Editing a minibinder against a DUF7673 protein

The target, a DUF7673 domain-containing protein from Acidovorax (possibly just one domain of it): MSDLLTEPTETTVVDRAALYAARREAENRRLLAQFDAEELDAVRGLFETARKHWDTGGGGTVARLLLGIYNGTRFPFDLTDLRRLDGRNLAMALTVLRMDAHYCRAEVHVILSALLDDMTVQSRMEVWAYDMGLKHRAKKAEAEEMRRRVYP

The starting binder, 92 residues long: SKEIEEILERILDLQEDMDFIQNDIIDPLVKKQDEVKKLDAEHGGGEEYKKKIRKIQKKIDKAYATKTKLEIQYAKEKERLKAAEKREKAKQ

In silico complex, binder last:
Amino acid sequence: MSDLLTEPTETTVVDRAALYAARREAENRRLLAQFDAEELDAVRGLFETARKHWDTGGGGTVARLLLGIYNGTRFPFDLTDLRRLDGRNLAMALTVLRMDAHYCRAEVHVILSALLDDMTVQSRMEVWAYDMGLKHRAKKAEAEEMRRRVYP
Amino acid sequence: SKEIEEILERILDLQEDMDFIQNDIIDPLVKKQDEVKKLDAEHGGGEEYKKKIRKIQKKIDKAYATKTKLEIQYAKEKERLKAAEKREKAKQ
Repeated sequence: MSDLLTEPTETTVVDRAALYAARREAENRRLLAQFDAEELDAVRGLFETARKHWDTGGGGTVARLLLGIYNGTRFPFDLTDLRRLDGRNLAMALTVLRMDAHYCRAEVHVILSALLDDMTVQSRMEVWAYDMGLKHRAKKAEAEEMRRRVYP
Repeated sequence: SKEIEEILERILDLQEDMDFIQNDIIDPLVKKQDEVKKLDAEHGGGEEYKKKIRKIQKKIDKAYATKTKLEIQYAKEKERLKAAEKREKAKQ
């Protein structure tokens, strides 16, 4: 029967894309179910603050905090900088630090990828490192390209 | 259209590669490194543990560098798809 021999030409790329999207949705749902609403709200809130305000004192501190969680060796974070956060950002930061440190169920950028349905979160964080003059992996041209695509 | 299908194929390849790097390379390396960090803390440290942690970190950083390049290409292909879909819709 040809169905047992069916491969990419009979299974269209559109069908494969739909299958991948459904699988990704299911996997993301399973991942996010491991976290409570406070944890997810805090991760999302810190990311949005960093995304929108990385070039400010408070937002830059949040961006550096997320980078430290993502890769503490490349992006060490000075804990006394937590004193620079307003009450809301501090509460979210403490929630995310507890979430990540106790039993790391997933990397923070993986959690964000699932929350936002965005497969470019990790590179957005590397662009923050580039923009803030830290030990980044992105080249200038790559950072400028990503900024145009993921920072509206 | 053939253009849209070609873009979707490249996107799927990128998505599968990014998933593989994160799930099958980075995550296991991070877990292994955390185990070594725990042993370092329990046994009073020493250069041997620190060397192993650094070796694992180099592998992690290399994997992230590769994934960053794939994510940038993925974003580029997503923009190409959006433009191609807009052109196709305008013809209908």

Two binder helices lie across the site. Helix 1 meets a target helix bearing V13, R16, A17 and Y20, then continues past M119 toward H109 and E107. Helix 2 runs from the target's N71 and T73, over Q122 and S123, to M146 and R149. All structures and binding effects here come from computation, not measurement. Edits always refer to binder residues.

1. What does L8I/K67G do to the starting design? The mutant scores far below it. Originally, L8 on helix 1 grazes the target's V13 and V14, while K67 on helix 2 rests against target Q122. The mutant cannot be placed with confidence, so its contacts are unknown. Glycine removes a side chain and tends to loosen helices, but this pair alone cannot assign blame.

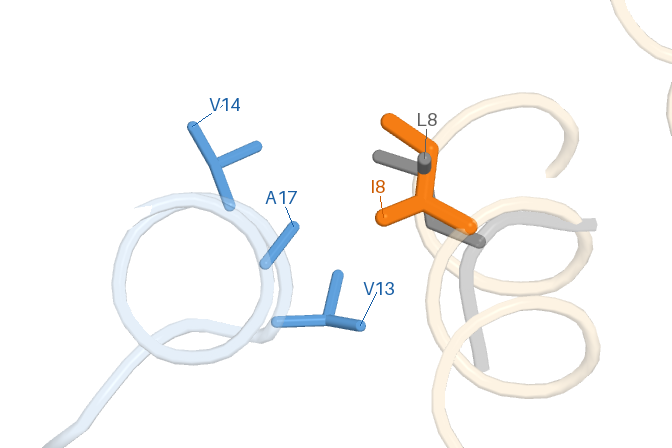
L8I near target V13, V14 and A17, laid onto the earlier pose, with the old side chain gray, the new one orange and target residues blue. Throughout, dashed lines are the polar contacts of just the one model drawn; a bond that most other predictions lack is treated as absent in the text.

2. How does K69M/K76E fare on helix 2? It ranks far lower than the starting design. K69 only brushes the target's E142, and K76 its E145 and R149. The mutant docks differently, with M69 against target A17 and A21 and E76 against target M119. Removing positive charge beside target glutamates may disfavor the original placement.

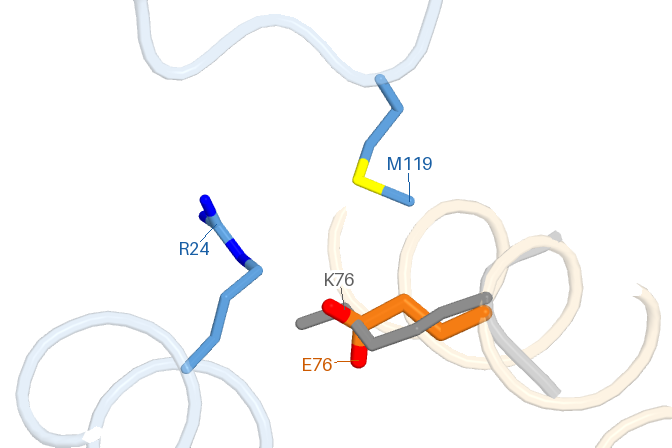
K76E with target R24 and M119, the old binder laid onto the new pose.

3. What if helix 1 takes Q15E/D19Q? Predicted binding is greatly reduced. Like Q15, E15 lies against the target's Y20 and M119, and it adds a salt bridge to target R24. However, D19 packs against and hydrogen-bonds to target Y20, whereas Q19 hardly reaches it. That loss plausibly outweighs the new charge pair, though neither edit is tested alone.

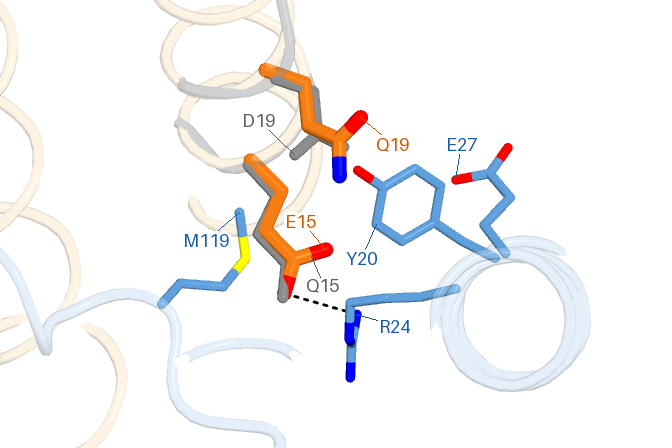
Q15E/D19Q beside target Y20, R24, E27 and M119.

4. Does E9S, on helix 1, make a difference? The score is about level, and the starting design is kept. E9 forms a salt bridge with the target's R16, which the short, neutral serine only skims. The binder's D13 now pairs with that arginine, which may make up for the loss.

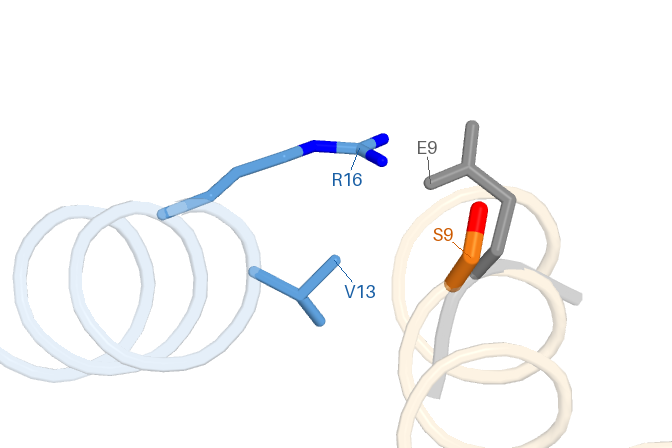
E9S beside target V13 and R16.

5. And E9K/L12A? This mutant is far inferior by the score and has no reliable placement. In the starting design, E9 pairs with the target's R16, and L12 nestles against its R16, A17 and Y20. Lysine would bring like charges together, and alanine would strip away much of a nonpolar contact. Either could be responsible.

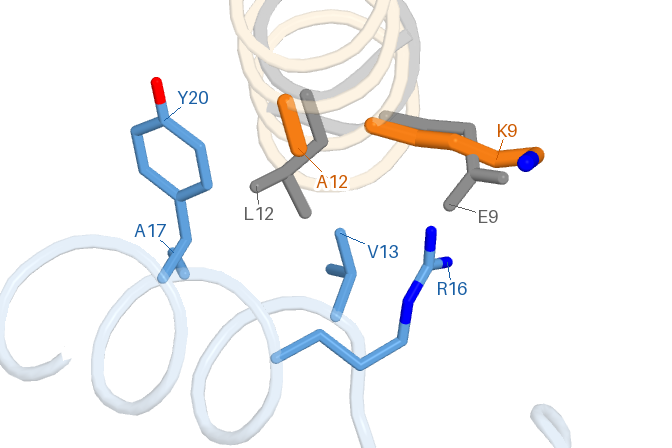
E9K/L12A near target V13, R16, A17 and Y20, laid onto the earlier pose.

6. What does L8I do by itself? It scores above the starting design and is carried forward as the best design so far. Where leucine only grazes the target's V13, isoleucine packs against it, perhaps because branching nearer the backbone suits this nonpolar spot. Binder D13 also gains a salt bridge to target R16, and binder Q22 a hydrogen bond to target E107, although binder D61 loses its bridge to target R137. The result points to K67G as the likely problem in mutant 1.

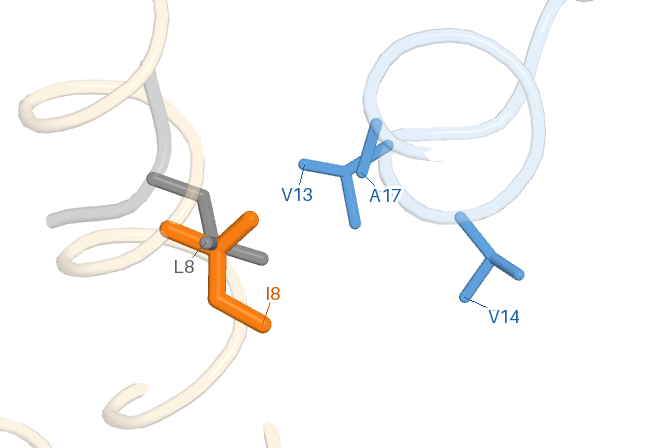
L8I beside target V13, V14 and A17.

7. With I8 in place, how does E9N compare? It ranks lower than the best design so far. The salt bridge to the target's R16 becomes a neutral hydrogen bond, and binder Q22 and Y64 lose their hydrogen bonds to target E107. Since E9S removes the same charge at no clear cost in the starting design, the distant changes or the different background may matter here.

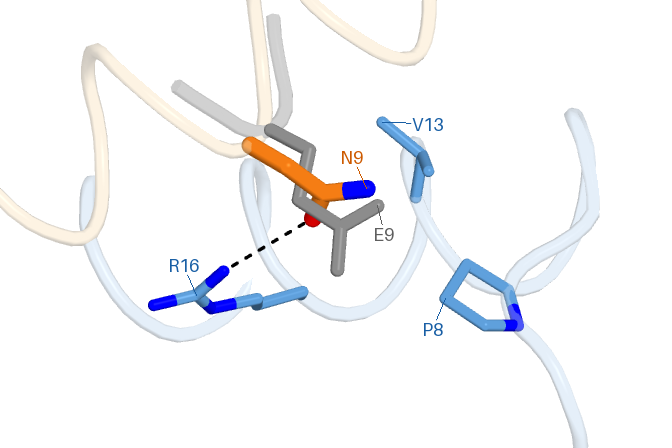
E9N with target P8, V13 and R16.

8. What comes of D19S/Q57N? The mutant scores far below the best design so far. Both side chains shorten. S19 gives up the hydrogen bond and packing with the target's Y20, and N57 on helix 2 scarcely touches target T73, on which Q57 rests. As in mutant 3, a large drop accompanies lost contact with Y20, but again a second edit clouds the cause.

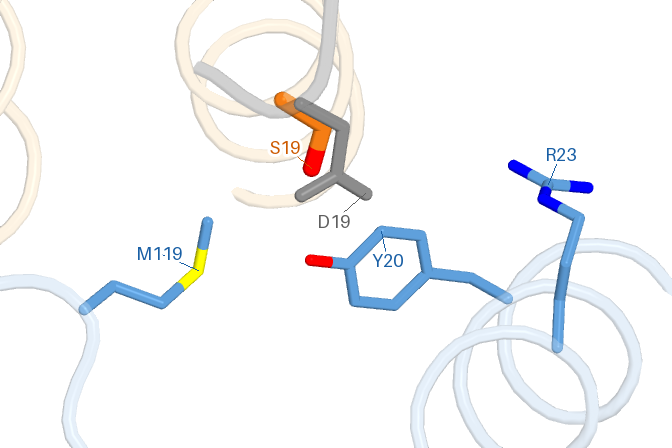
D19S beside target Y20, R23 and M119.

9. How about E9D/Q22N, which keeps each residue's chemistry but trims its length? Predicted binding is reduced. D9 retains the salt bridge to the target's R16 and adds a hydrogen bond involving the backbone. Q22 on helix 1 hydrogen-bonds to target E107 and H109 and leans on V110, but N22 holds no lasting contact. Insufficient reach at position 22 is the likelier explanation.

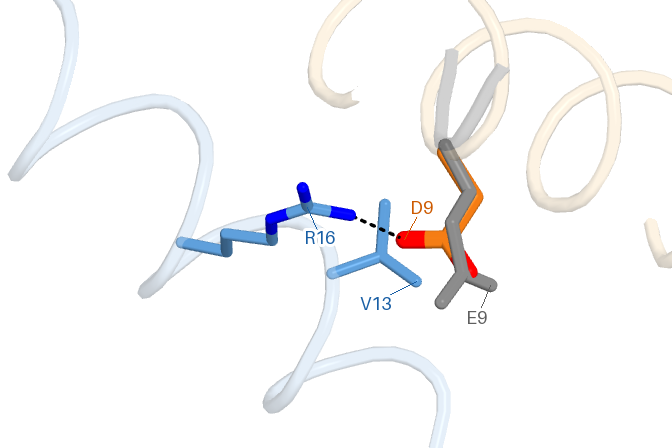
E9D beside target V13 and R16.

10. Where does L12V/K67W rank? It falls far below the best design so far. V12 still meets the target's R16 and A17 but loses leucine's contact with Y20. W67 lies against target Q122, as lysine does, and hydrogen-bonds to it. Binder Q22 also loses its bonds to target E107 and H109. Valine may be too short, though the bulky tryptophan could contribute.

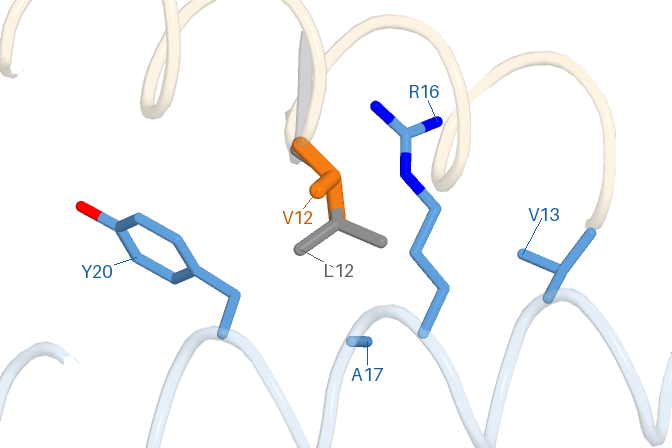
L12V with target V13, R16, A17 and Y20.

11. What is the effect of I72S on helix 2? Predicted binding is sharply reduced. I72 packs against the target's M146, whereas serine makes only glancing contact there and at target S123. Binder T68 also loses its hydrogen bond to target Q122. This single edit suggests that the methionine needs a sizable nonpolar partner.

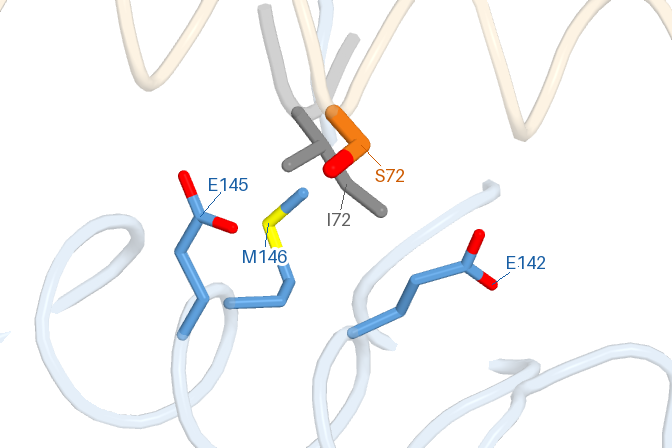
I72S near target E142, E145 and M146.

12. How does L12F/D34N do on helix 1? By the score, it is far inferior to the best design so far. Position 34 barely reaches the target's C104 with either side chain. F12 keeps contact with target R16 and A17 but, like valine, loses Y20, and binder D13 no longer pairs with target R16. Position 12 is the likelier cause, which suggests that leucine's shape matters more than bulk.

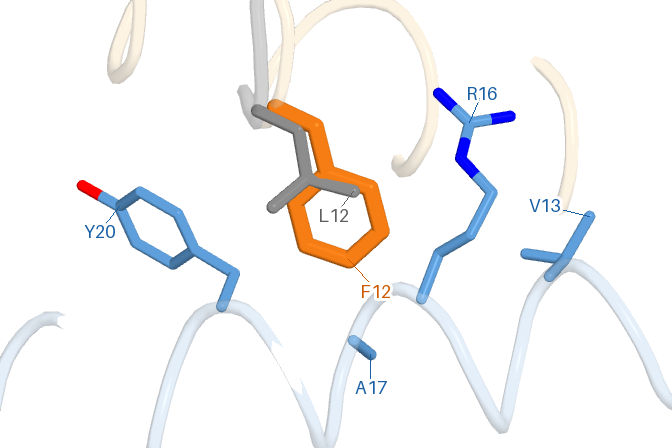
L12F with target V13, R16, A17 and Y20.

13. What happens with Y64Q/I72F on helix 2? The mutant ranks higher and becomes the best design so far, carrying both edits along with L8I. Q64 gives up tyrosine's contacts with the target's E107 and H109, keeps the packing on Y70 and the backbone hydrogen bond with Q122, and gains a hydrogen bond to N71. F72 extends isoleucine's contact with target M146 to S123 and V127. An amide seems suited to the polar loop and a ring to the nonpolar patch, but their shares of the gain cannot be separated.

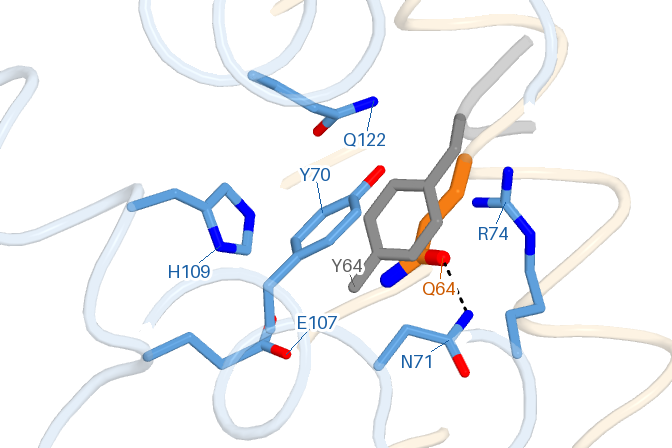
Y64Q among target Y70, N71, R74, E107, H109 and Q122.

14. Next, what does M18Q do on helix 1? It scores far below the best design so far. M18 lies against the target's M119, and the mutant yields no trustworthy complex. Glutamine is similar in length but polar, so this spot probably depends on the nonpolar contact between the methionines.

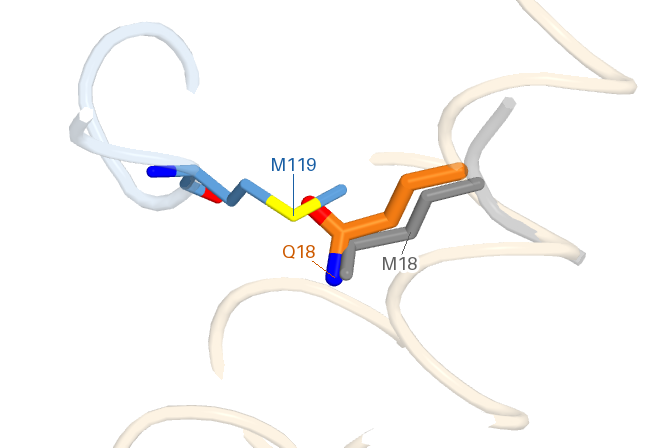
M18Q near target M119, laid onto the earlier pose.

15. How does Q22I/Y74N compare? It ranks far lower, and its position on the target is uncertain. Isoleucine cannot supply Q22's hydrogen bonds to the target's E107 and H109. On helix 2, asparagine lacks the broad ring with which Y74 covers target M119 and T120. Either loss could explain the drop.

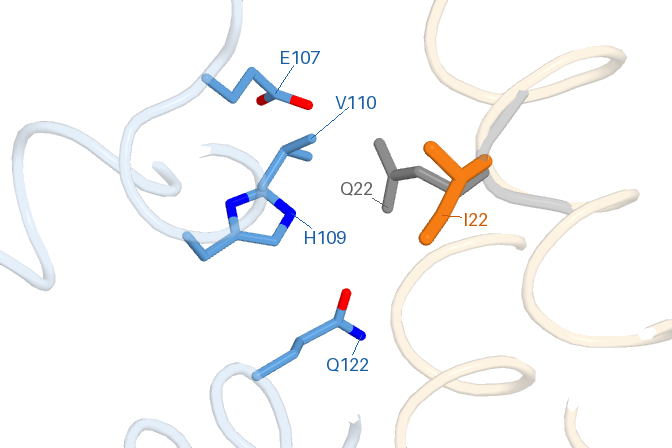
Q22I near target E107, H109, V110 and Q122, laid onto the earlier pose.

16. What about I26D/K76N? Predicted binding is greatly reduced, and no dependable pose emerges. I26 on helix 1 sits just at the edge of the target's E107, where aspartate could be repelled. K76 forms a salt bridge with target E145 that neutral asparagine cannot make. Both edits look electrostatically unfavorable, but neither is isolated.

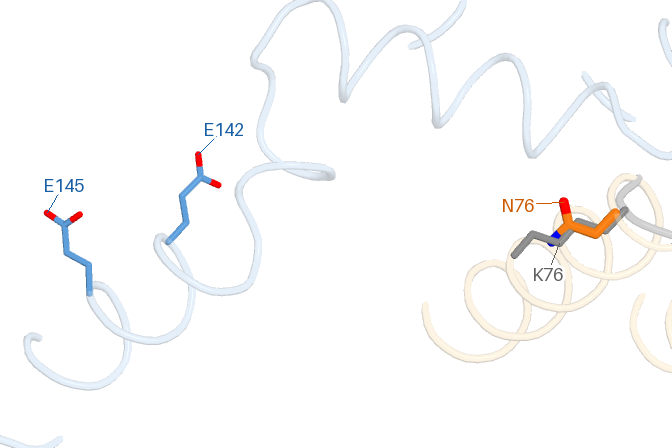
K76N near target E142 and E145.

The best design overall is mutant 13, which carries L8I/Y64Q/I72F. It scores far above the starting design, and its interface is predicted with confidence.

Its sequence: SKEIEEIIERILDLQEDMDFIQNDIIDPLVKKQDEVKKLDAEHGGGEEYKKKIRKIQKKIDKAQATKTKLEFQYAKEKERLKAAEKREKAKQ

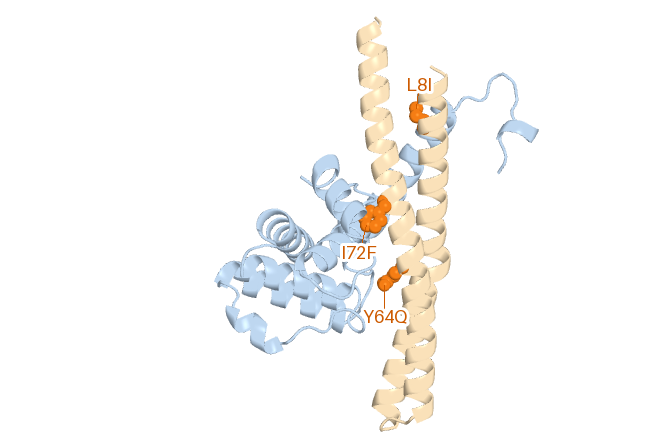
The final complex, with the target pale blue, the binder pale orange and the side chains that differ from the start as orange spheres.

What does this target want from a binder? The predictions favor well-fitted nonpolar side chains: isoleucine at binder position 8 against target V13, methionine at 18 against target M119, and a large hydrophobic residue at 72, best seen as phenylalanine, against target V127 and M146. Paired edits also support leucine at 12 beside target Y20 and, less directly, tyrosine at 74 over target M119 and T120.

Around these, the modelled interface favors polar groups of the right reach: binder D19 for target Y20, binder Q22 for target E107 and H109, and binder Q64 for target N71. Binder K67, T68 and E71 engage the target around Q122 and S123, although the last two are never varied. Complementary charges complete the pattern, with an acid such as binder D13 near target R16 and binder K76 near target E145.

The clearest things to avoid, by these predictions, are glutamine at binder position 18 and serine at 72, followed by asparagine at 9. Glycine at 67 is strongly suspect. Replacing L12, D19, Q22 or K76 also looks risky, though that evidence comes only from paired edits.